# Substitutions in a minibinder against Photosystem I P700 chlorophyll a apoprotein A2

The target was bacterial Photosystem I P700 chlorophyll a apoprotein A2.

Target sequence: MPVPVSEKVTYAADAFFDFDKATLKPEAKSKLDDLASKIAGLNLEVVIAVGHTDSVGSDAYNQKLSLRRSEAVKAYLESKGIEKNRIYTEGKGEKQPVADNKTADGRAKNRRTEIEVVGTRTKK

Starting binder sequence: SVSEQIDAFLERLGGEVRAALDDPDEAQRRLPIYVLRAQVRFRDIVAASRRGEVEPEAAARLRDITELLIEVATRFREPEAEDAARELLRRFR

Nothing was measured in a laboratory; both the structures and the effect of each substitution were computed predictions.

## The salt bridge to target E116

The first candidate carried R30H, replacing a helix 2 arginine that formed a salt bridge with target E116. It ranked lower than the starting design, which remained the baseline. No reliable binding geometry was obtained. Histidine is shorter than arginine and mostly neutral, so it probably could not maintain the charge pair.

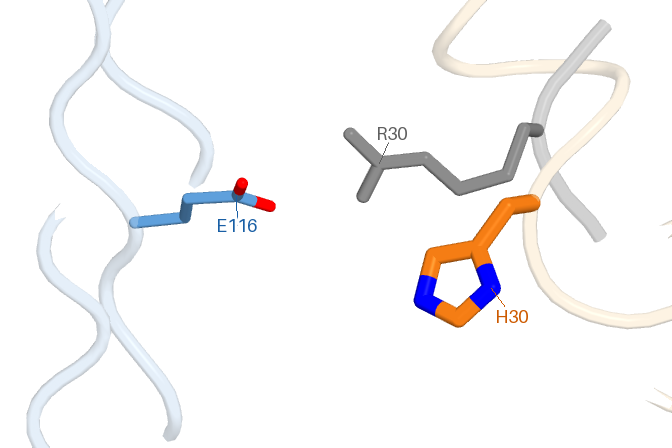
R30H near target E116, with the old side chain in gray, the new one in orange and the target residue in blue. Only one of the repeated predictions is pictured each time, with dashes for its possible hydrogen bonds; the text follows the consensus of the predictions, so the two can differ.

R30S put a small polar residue in place of the same partner of target E116. This substitution was also disfavored by the calculation and was dropped. Again the binder could not be placed with confidence. Together, the two variants suggested that this site needed length and positive charge, and that polarity alone was insufficient.

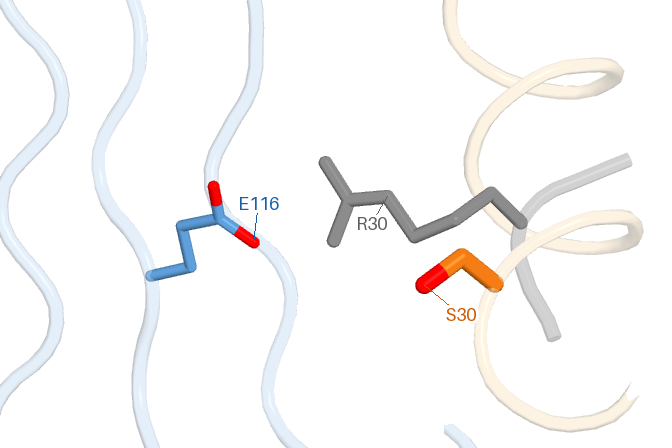
R30S shown with target E116.

## Binder helices 3 and 2

T66V exchanged a hydroxyl for a methyl group in helix 3, where threonine had no persistent contact with the target. The ranking was essentially unchanged, and T66 was kept. Valine made no persistent contact either, as expected for a site away from the interface, although binder A8 lost its packing against target P2.

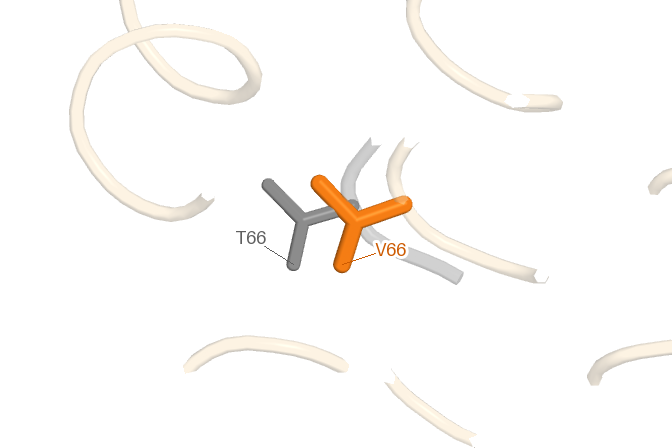
T66V, with no target residue near enough to be drawn.

In helix 2, P32F replaced a proline that only grazed target Y88. The candidate came out ahead in the prediction and became the baseline. F32 itself held no stable target contact, but the interface shifted around it. Binder Q5 gained packing on target P2 and a hydrogen bond to T120, binder R37 exchanged target V46 for V118, and binder F9 lost target G119 and T120. Removing a proline can regularize a helix, but the contacts did not establish the cause.

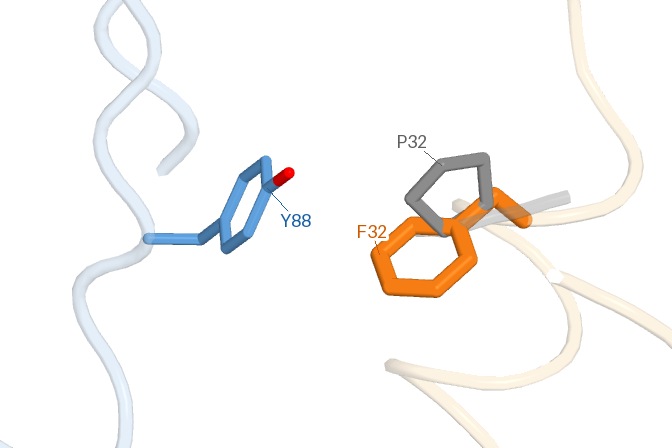
P32F beside target Y88.

V40D introduced a carboxylate where the helix 2 valine rested against target V46 and R86. It ranked far lower than the baseline and was discarded. The prediction gave no dependable arrangement of the complex. The cost of burying a charge against nonpolar target V46 probably outweighed any attraction to R86.

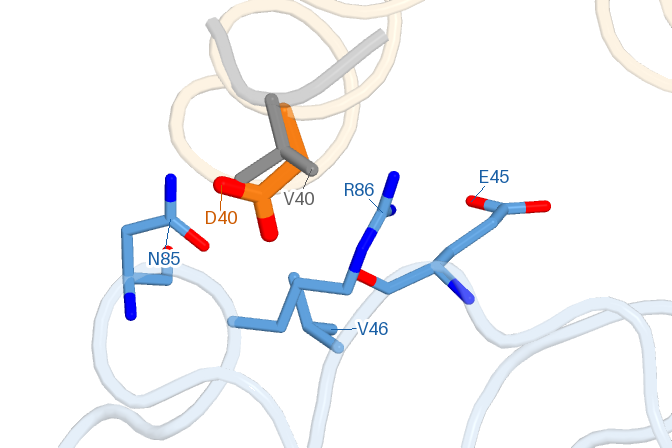
V40D laid onto the earlier design's pose, with target E45, V46, N85 and R86.

## Binder helix 1 and the edge of target Y88

Binder Q5, in helix 1, lay against target P2 and N43 and hydrogen-bonded to T120; Q5M gave it a nonpolar side chain of similar length. The substitution was expected to reduce affinity sharply and was not kept. The binding mode became uncertain, possibly because methionine lacks the amide that suited these polar neighbors.

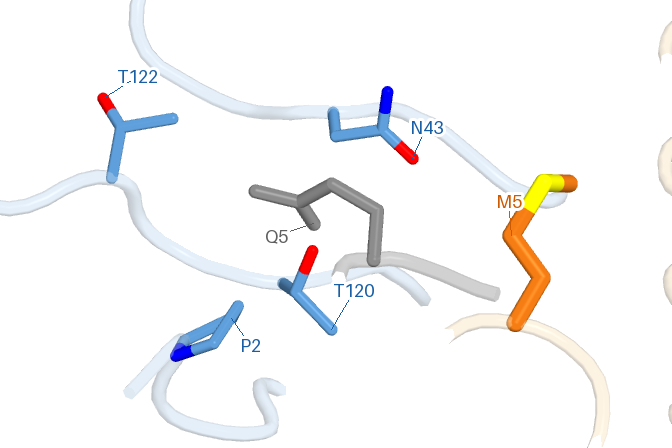
Q5M superimposed on the earlier design's pose, with target P2, N43, T120 and T122.

F9K placed a lysine where the helix 1 phenylalanine packed against target E45. The calculation strongly disfavored it, so F9 stayed. No well-defined complex emerged. Although lysine could in principle pair with glutamate, the flat, nonpolar ring apparently mattered more than an added opposite charge.

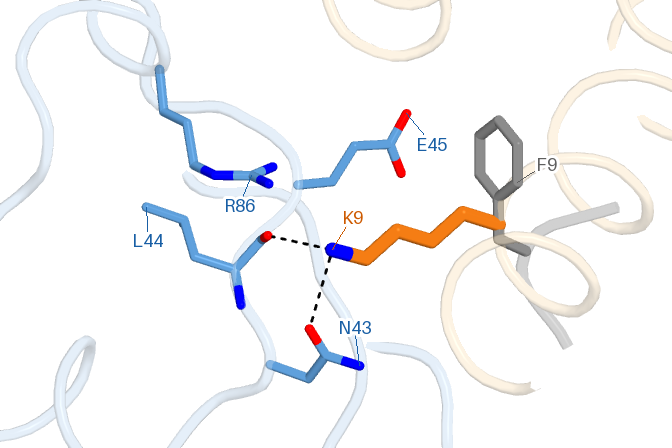
F9K among target N43, L44, E45 and R86.

F32L returned to helix 2, substituting leucine for a phenylalanine that had no lasting target contact. This candidate fell far behind in the prediction, and F32 was retained. L32 only brushed target Y88, and the hydrogen bond from binder Q5 moved from target T120 to N43. These small changes did not explain so large a loss. Since leucine also suits helices, the benefit of P32F probably involved the aromatic ring as well as any effect of removing proline.

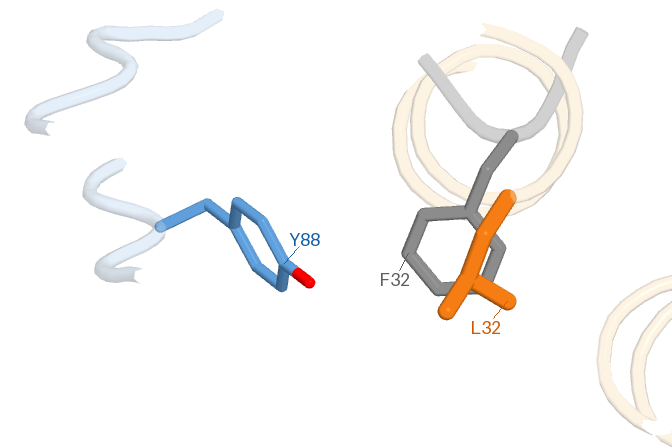
F32L next to target Y88.

R12I altered a helix 1 arginine that lay on target P4 and hydrogen-bonded to the backbone of V5. It was expected to hurt and was set aside. I12 kept the packing but not the hydrogen bond. Binder F9 regained target G119 and T120, and binder R43 gained packing on target N85, whereas binder E4 and Q5 lost target P2 and Q5 lost its bond to target T120. In this baseline, the cost may have come from loosening the start of helix 1.

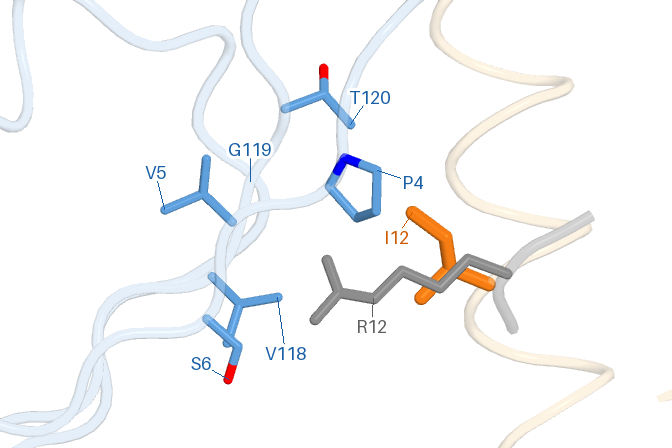
R12I with target P4, V5, S6, V118, G119 and T120.

Near the start of that helix, E4H replaced a glutamate resting on target P2. The candidate ranked lower, leaving the baseline unchanged. Histidine made only marginal contact with that proline, and binder Q5 switched its hydrogen bond from target T120 to N43. The rigid ring may have fitted this edge less well than the flexible glutamate.

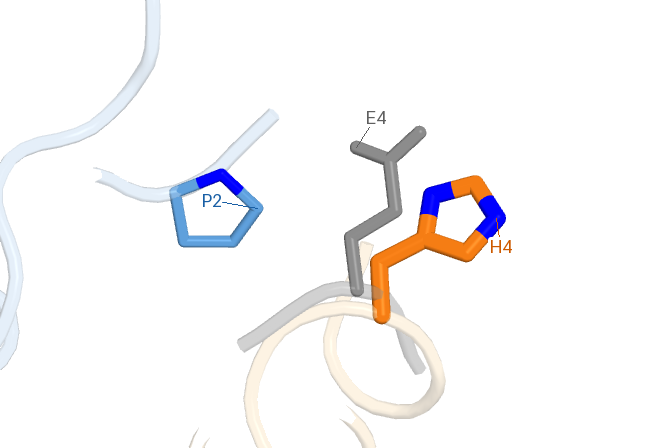
E4H beside target P2.

F9Y added a hydroxyl to the binder ring that lay against target E45. A large reduction in affinity was predicted, and the substitution was rejected. The binder had no reliable placement. Aromatic character alone was evidently insufficient; taken with F9K, the result suggested that this site tolerated a polar tip poorly.

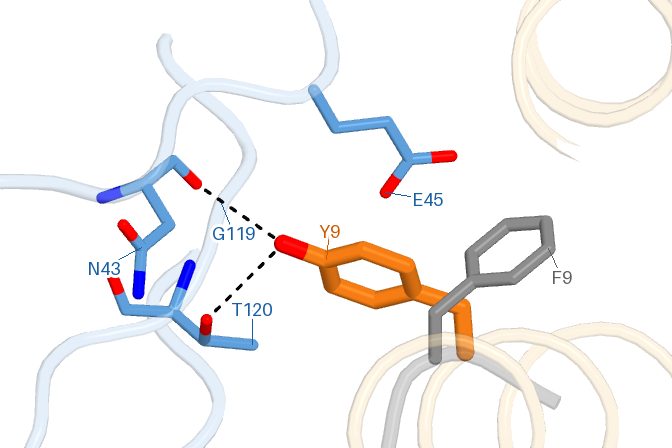
F9Y among target N43, E45, G119 and T120.

## The surface around target V46 and Y88

L36F enlarged a helix 2 leucine whose packing partner in the baseline was target Y88. The candidate was strongly favored by the calculation and became the baseline, now P32F/L36F. F36 spread across target V46, R86, I87 and Y88. Elsewhere, binder F9 regained target G119 and T120 and binder R29 reached target Q96, while binder R37 lost target V118 and binder R41 lost a hydrogen bond to target N43. The broad ring probably covered a largely nonpolar surface that leucine had only partly filled.

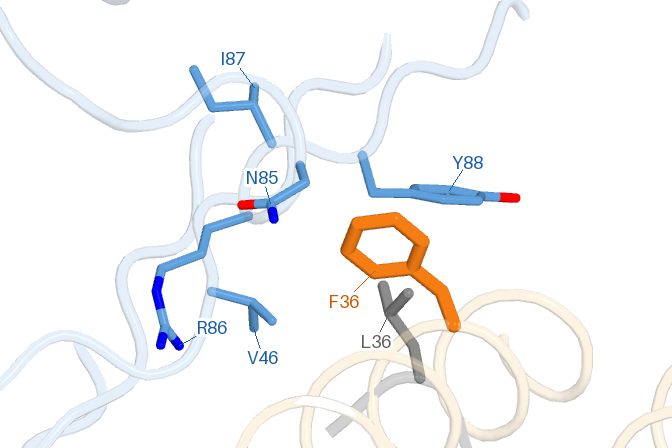
L36F with target V46, N85, R86, I87 and Y88.

## Charged positions on binder helices 1 and 2

D22E lengthened an acidic helix 1 residue that had no sustained contact with the target. The prediction was about the same, and D22 was kept. Glutamate likewise found no steady partner, consistent with a conservative change outside the interface.

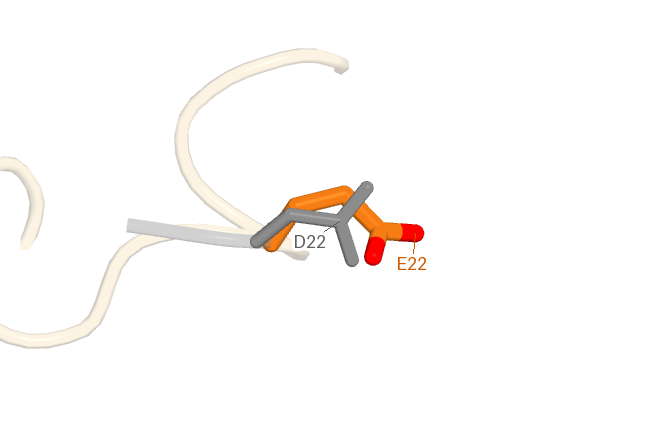
D22E, with no target residue within drawing distance.

R12V shortened the binder arginine that now packed against target P4 and V118 and hydrogen-bonded to the backbones of V5 and G119. It ranked level with the baseline and was not adopted. Valine retained only the contact with target P4, so the backbone bonds appeared dispensable here. The contrast with R12I could reflect either the smaller side chain or firmer anchoring by F36, since the two were tested on different baselines.

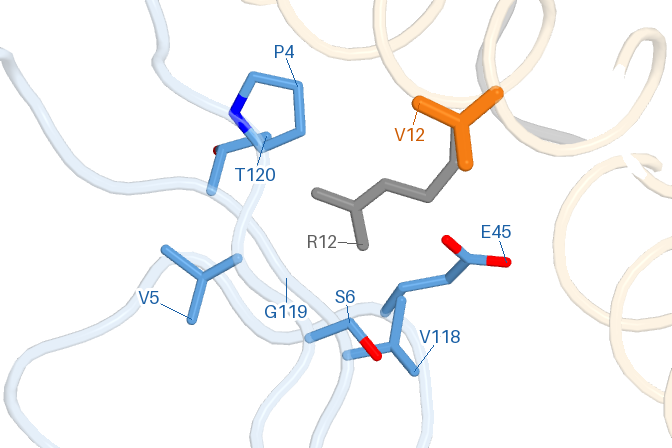
R12V with nearby target residues including P4, V5, V118 and G119.

In helix 2, R43M removed an arginine that donated a hydrogen bond to the backbone of target N85. It was expected neither to help nor to hurt, and R43 remained. Methionine packed against the same target residue, perhaps compensating for the lost polar contact.

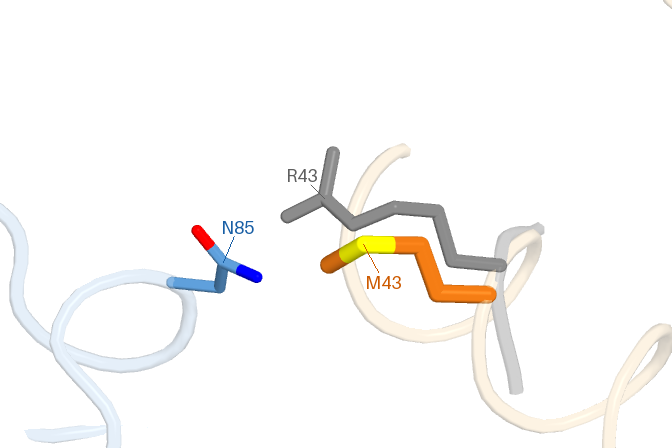
R43M beside target N85.

R41E reversed the charge of a helix 2 arginine lying close to the similarly charged target R86. The candidate came out far behind and was discarded. No convincing docked arrangement was found. Binder R41 had formed a salt bridge with target E45 in the starting design, so glutamate may have traded repulsion from target R86 for a more costly repulsion from E45.

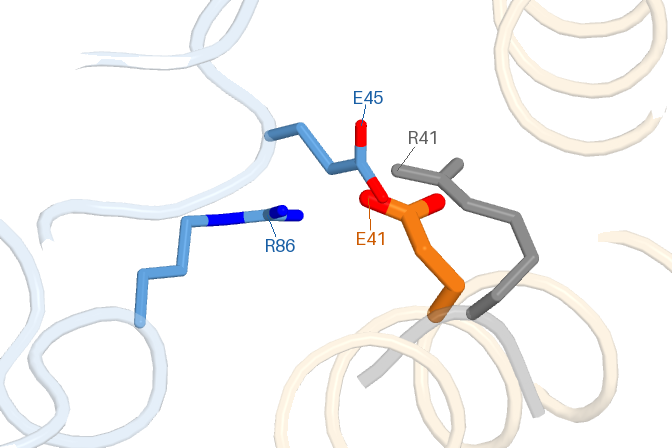
R41E overlaid on the earlier design's pose, with target E45 and R86.

## The interface edges near target P2 and Q96

A8V added two methyl groups to a helix 1 alanine in contact with target P2. It was expected to enhance affinity and was carried forward, giving the baseline A8V/P32F/L36F. Valine reached target P4 and T120 as well as P2. The branched side chain probably filled space beside the two prolines that alanine had left open.

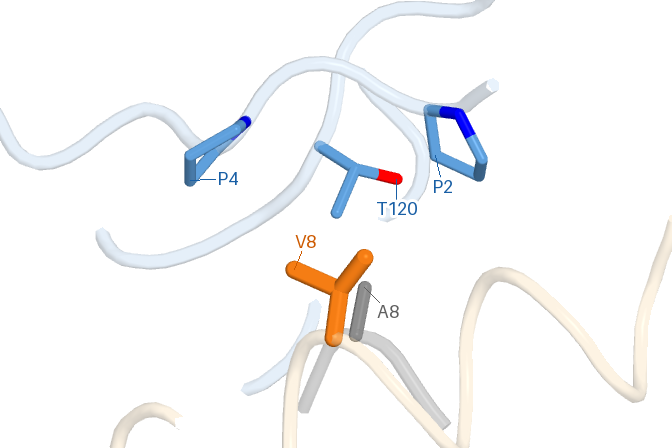
A8V among target P2, P4 and T120.

R29E reversed the charge of a helix 2 arginine that rested against target Q96. This candidate ranked higher, and the substitution joined the baseline. E29 kept the same contact, while binder R43 lost packing on target N85. No new salt bridge appeared, but the nearby target K92 may have made a negative charge more suitable than a positive one.

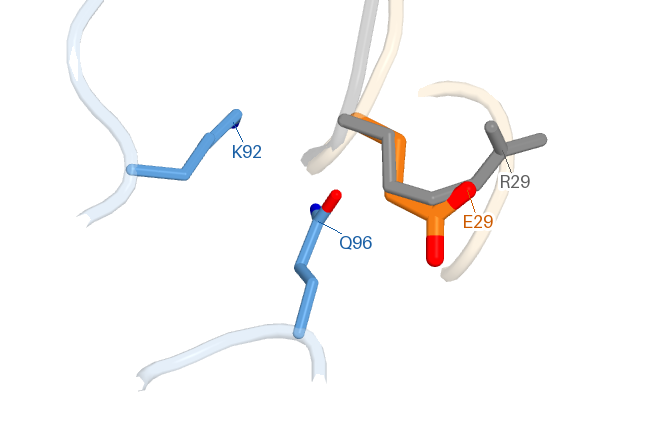
R29E with target K92 and Q96.

Q5Y placed an aromatic ring where the binder glutamine lay against target P2 and N43. The calculation disfavored it, and Q5 was retained. Tyrosine touched the same residues, so the contacts did not account for the loss. Considered with Q5M, the result suggested a preference for a slender, polar amide.

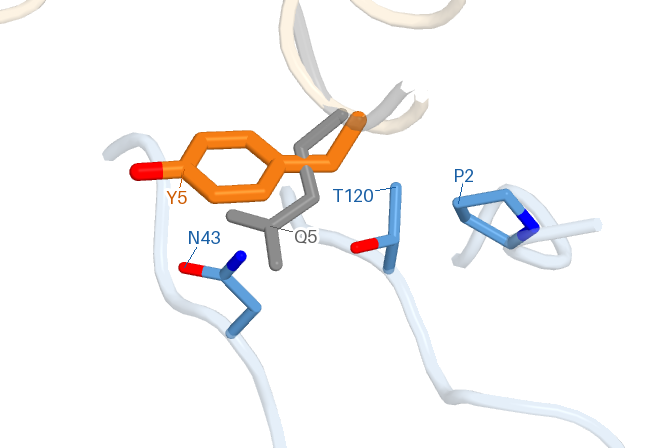
Q5Y near target P2, N43 and T120.

## The interface as a whole

The best design carried A8V/R29E/P32F/L36F. It ranked far higher than the starting design, and its interface was predicted with confidence.

Final binder sequence: SVSEQIDVFLERLGGEVRAALDDPDEAQERLFIYVFRAQVRFRDIVAASRRGEVEPEAAARLRDITELLIEVATRFREPEAEDAARELLRRFR

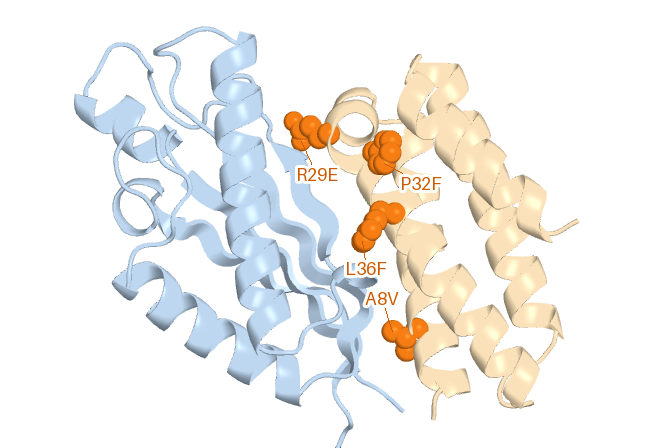
The final complex, with the target in pale blue, the binder in pale orange and the side chains that differ from the start as orange spheres.

The predictions favored a nonpolar face on binder helix 2, laid across the target's strands. Phenylalanine at position 36 gave the one large gain and covered target V46, R86, I87 and Y88. It was flanked by binder I33 on target I48 and Y88, and by binder V40 on target V46 and R86. At position 32, phenylalanine was preferred to proline or leucine, and it packed against target Y88 in the final model.

Around this core, the calculation favored arginine at binder position 30 opposite target E116, arginine at 41 beside target E45, and glutamate at 29 near target K92 and Q96. Salt bridges from binder R37 to target E45 and from binder D44 to target R86 were also present, although neither position was varied.

On helix 1, the preferred residues were glutamate at 4 and glutamine at 5 beside target P2, valine at 8 against target P4 and T120, and phenylalanine at 9 against target E45. Position 12 accepted valine in a later baseline but not isoleucine in an earlier one. Elsewhere in the binder, the changes tried at 22, 43 and 66 made little difference.

The predictions argued most strongly against an acidic residue at binder position 40 or 41, lysine or tyrosine at 9, methionine at 5 and leucine at 32. A nearby opposite charge was not sufficient reason to introduce a charged side chain, particularly where it replaced nonpolar packing.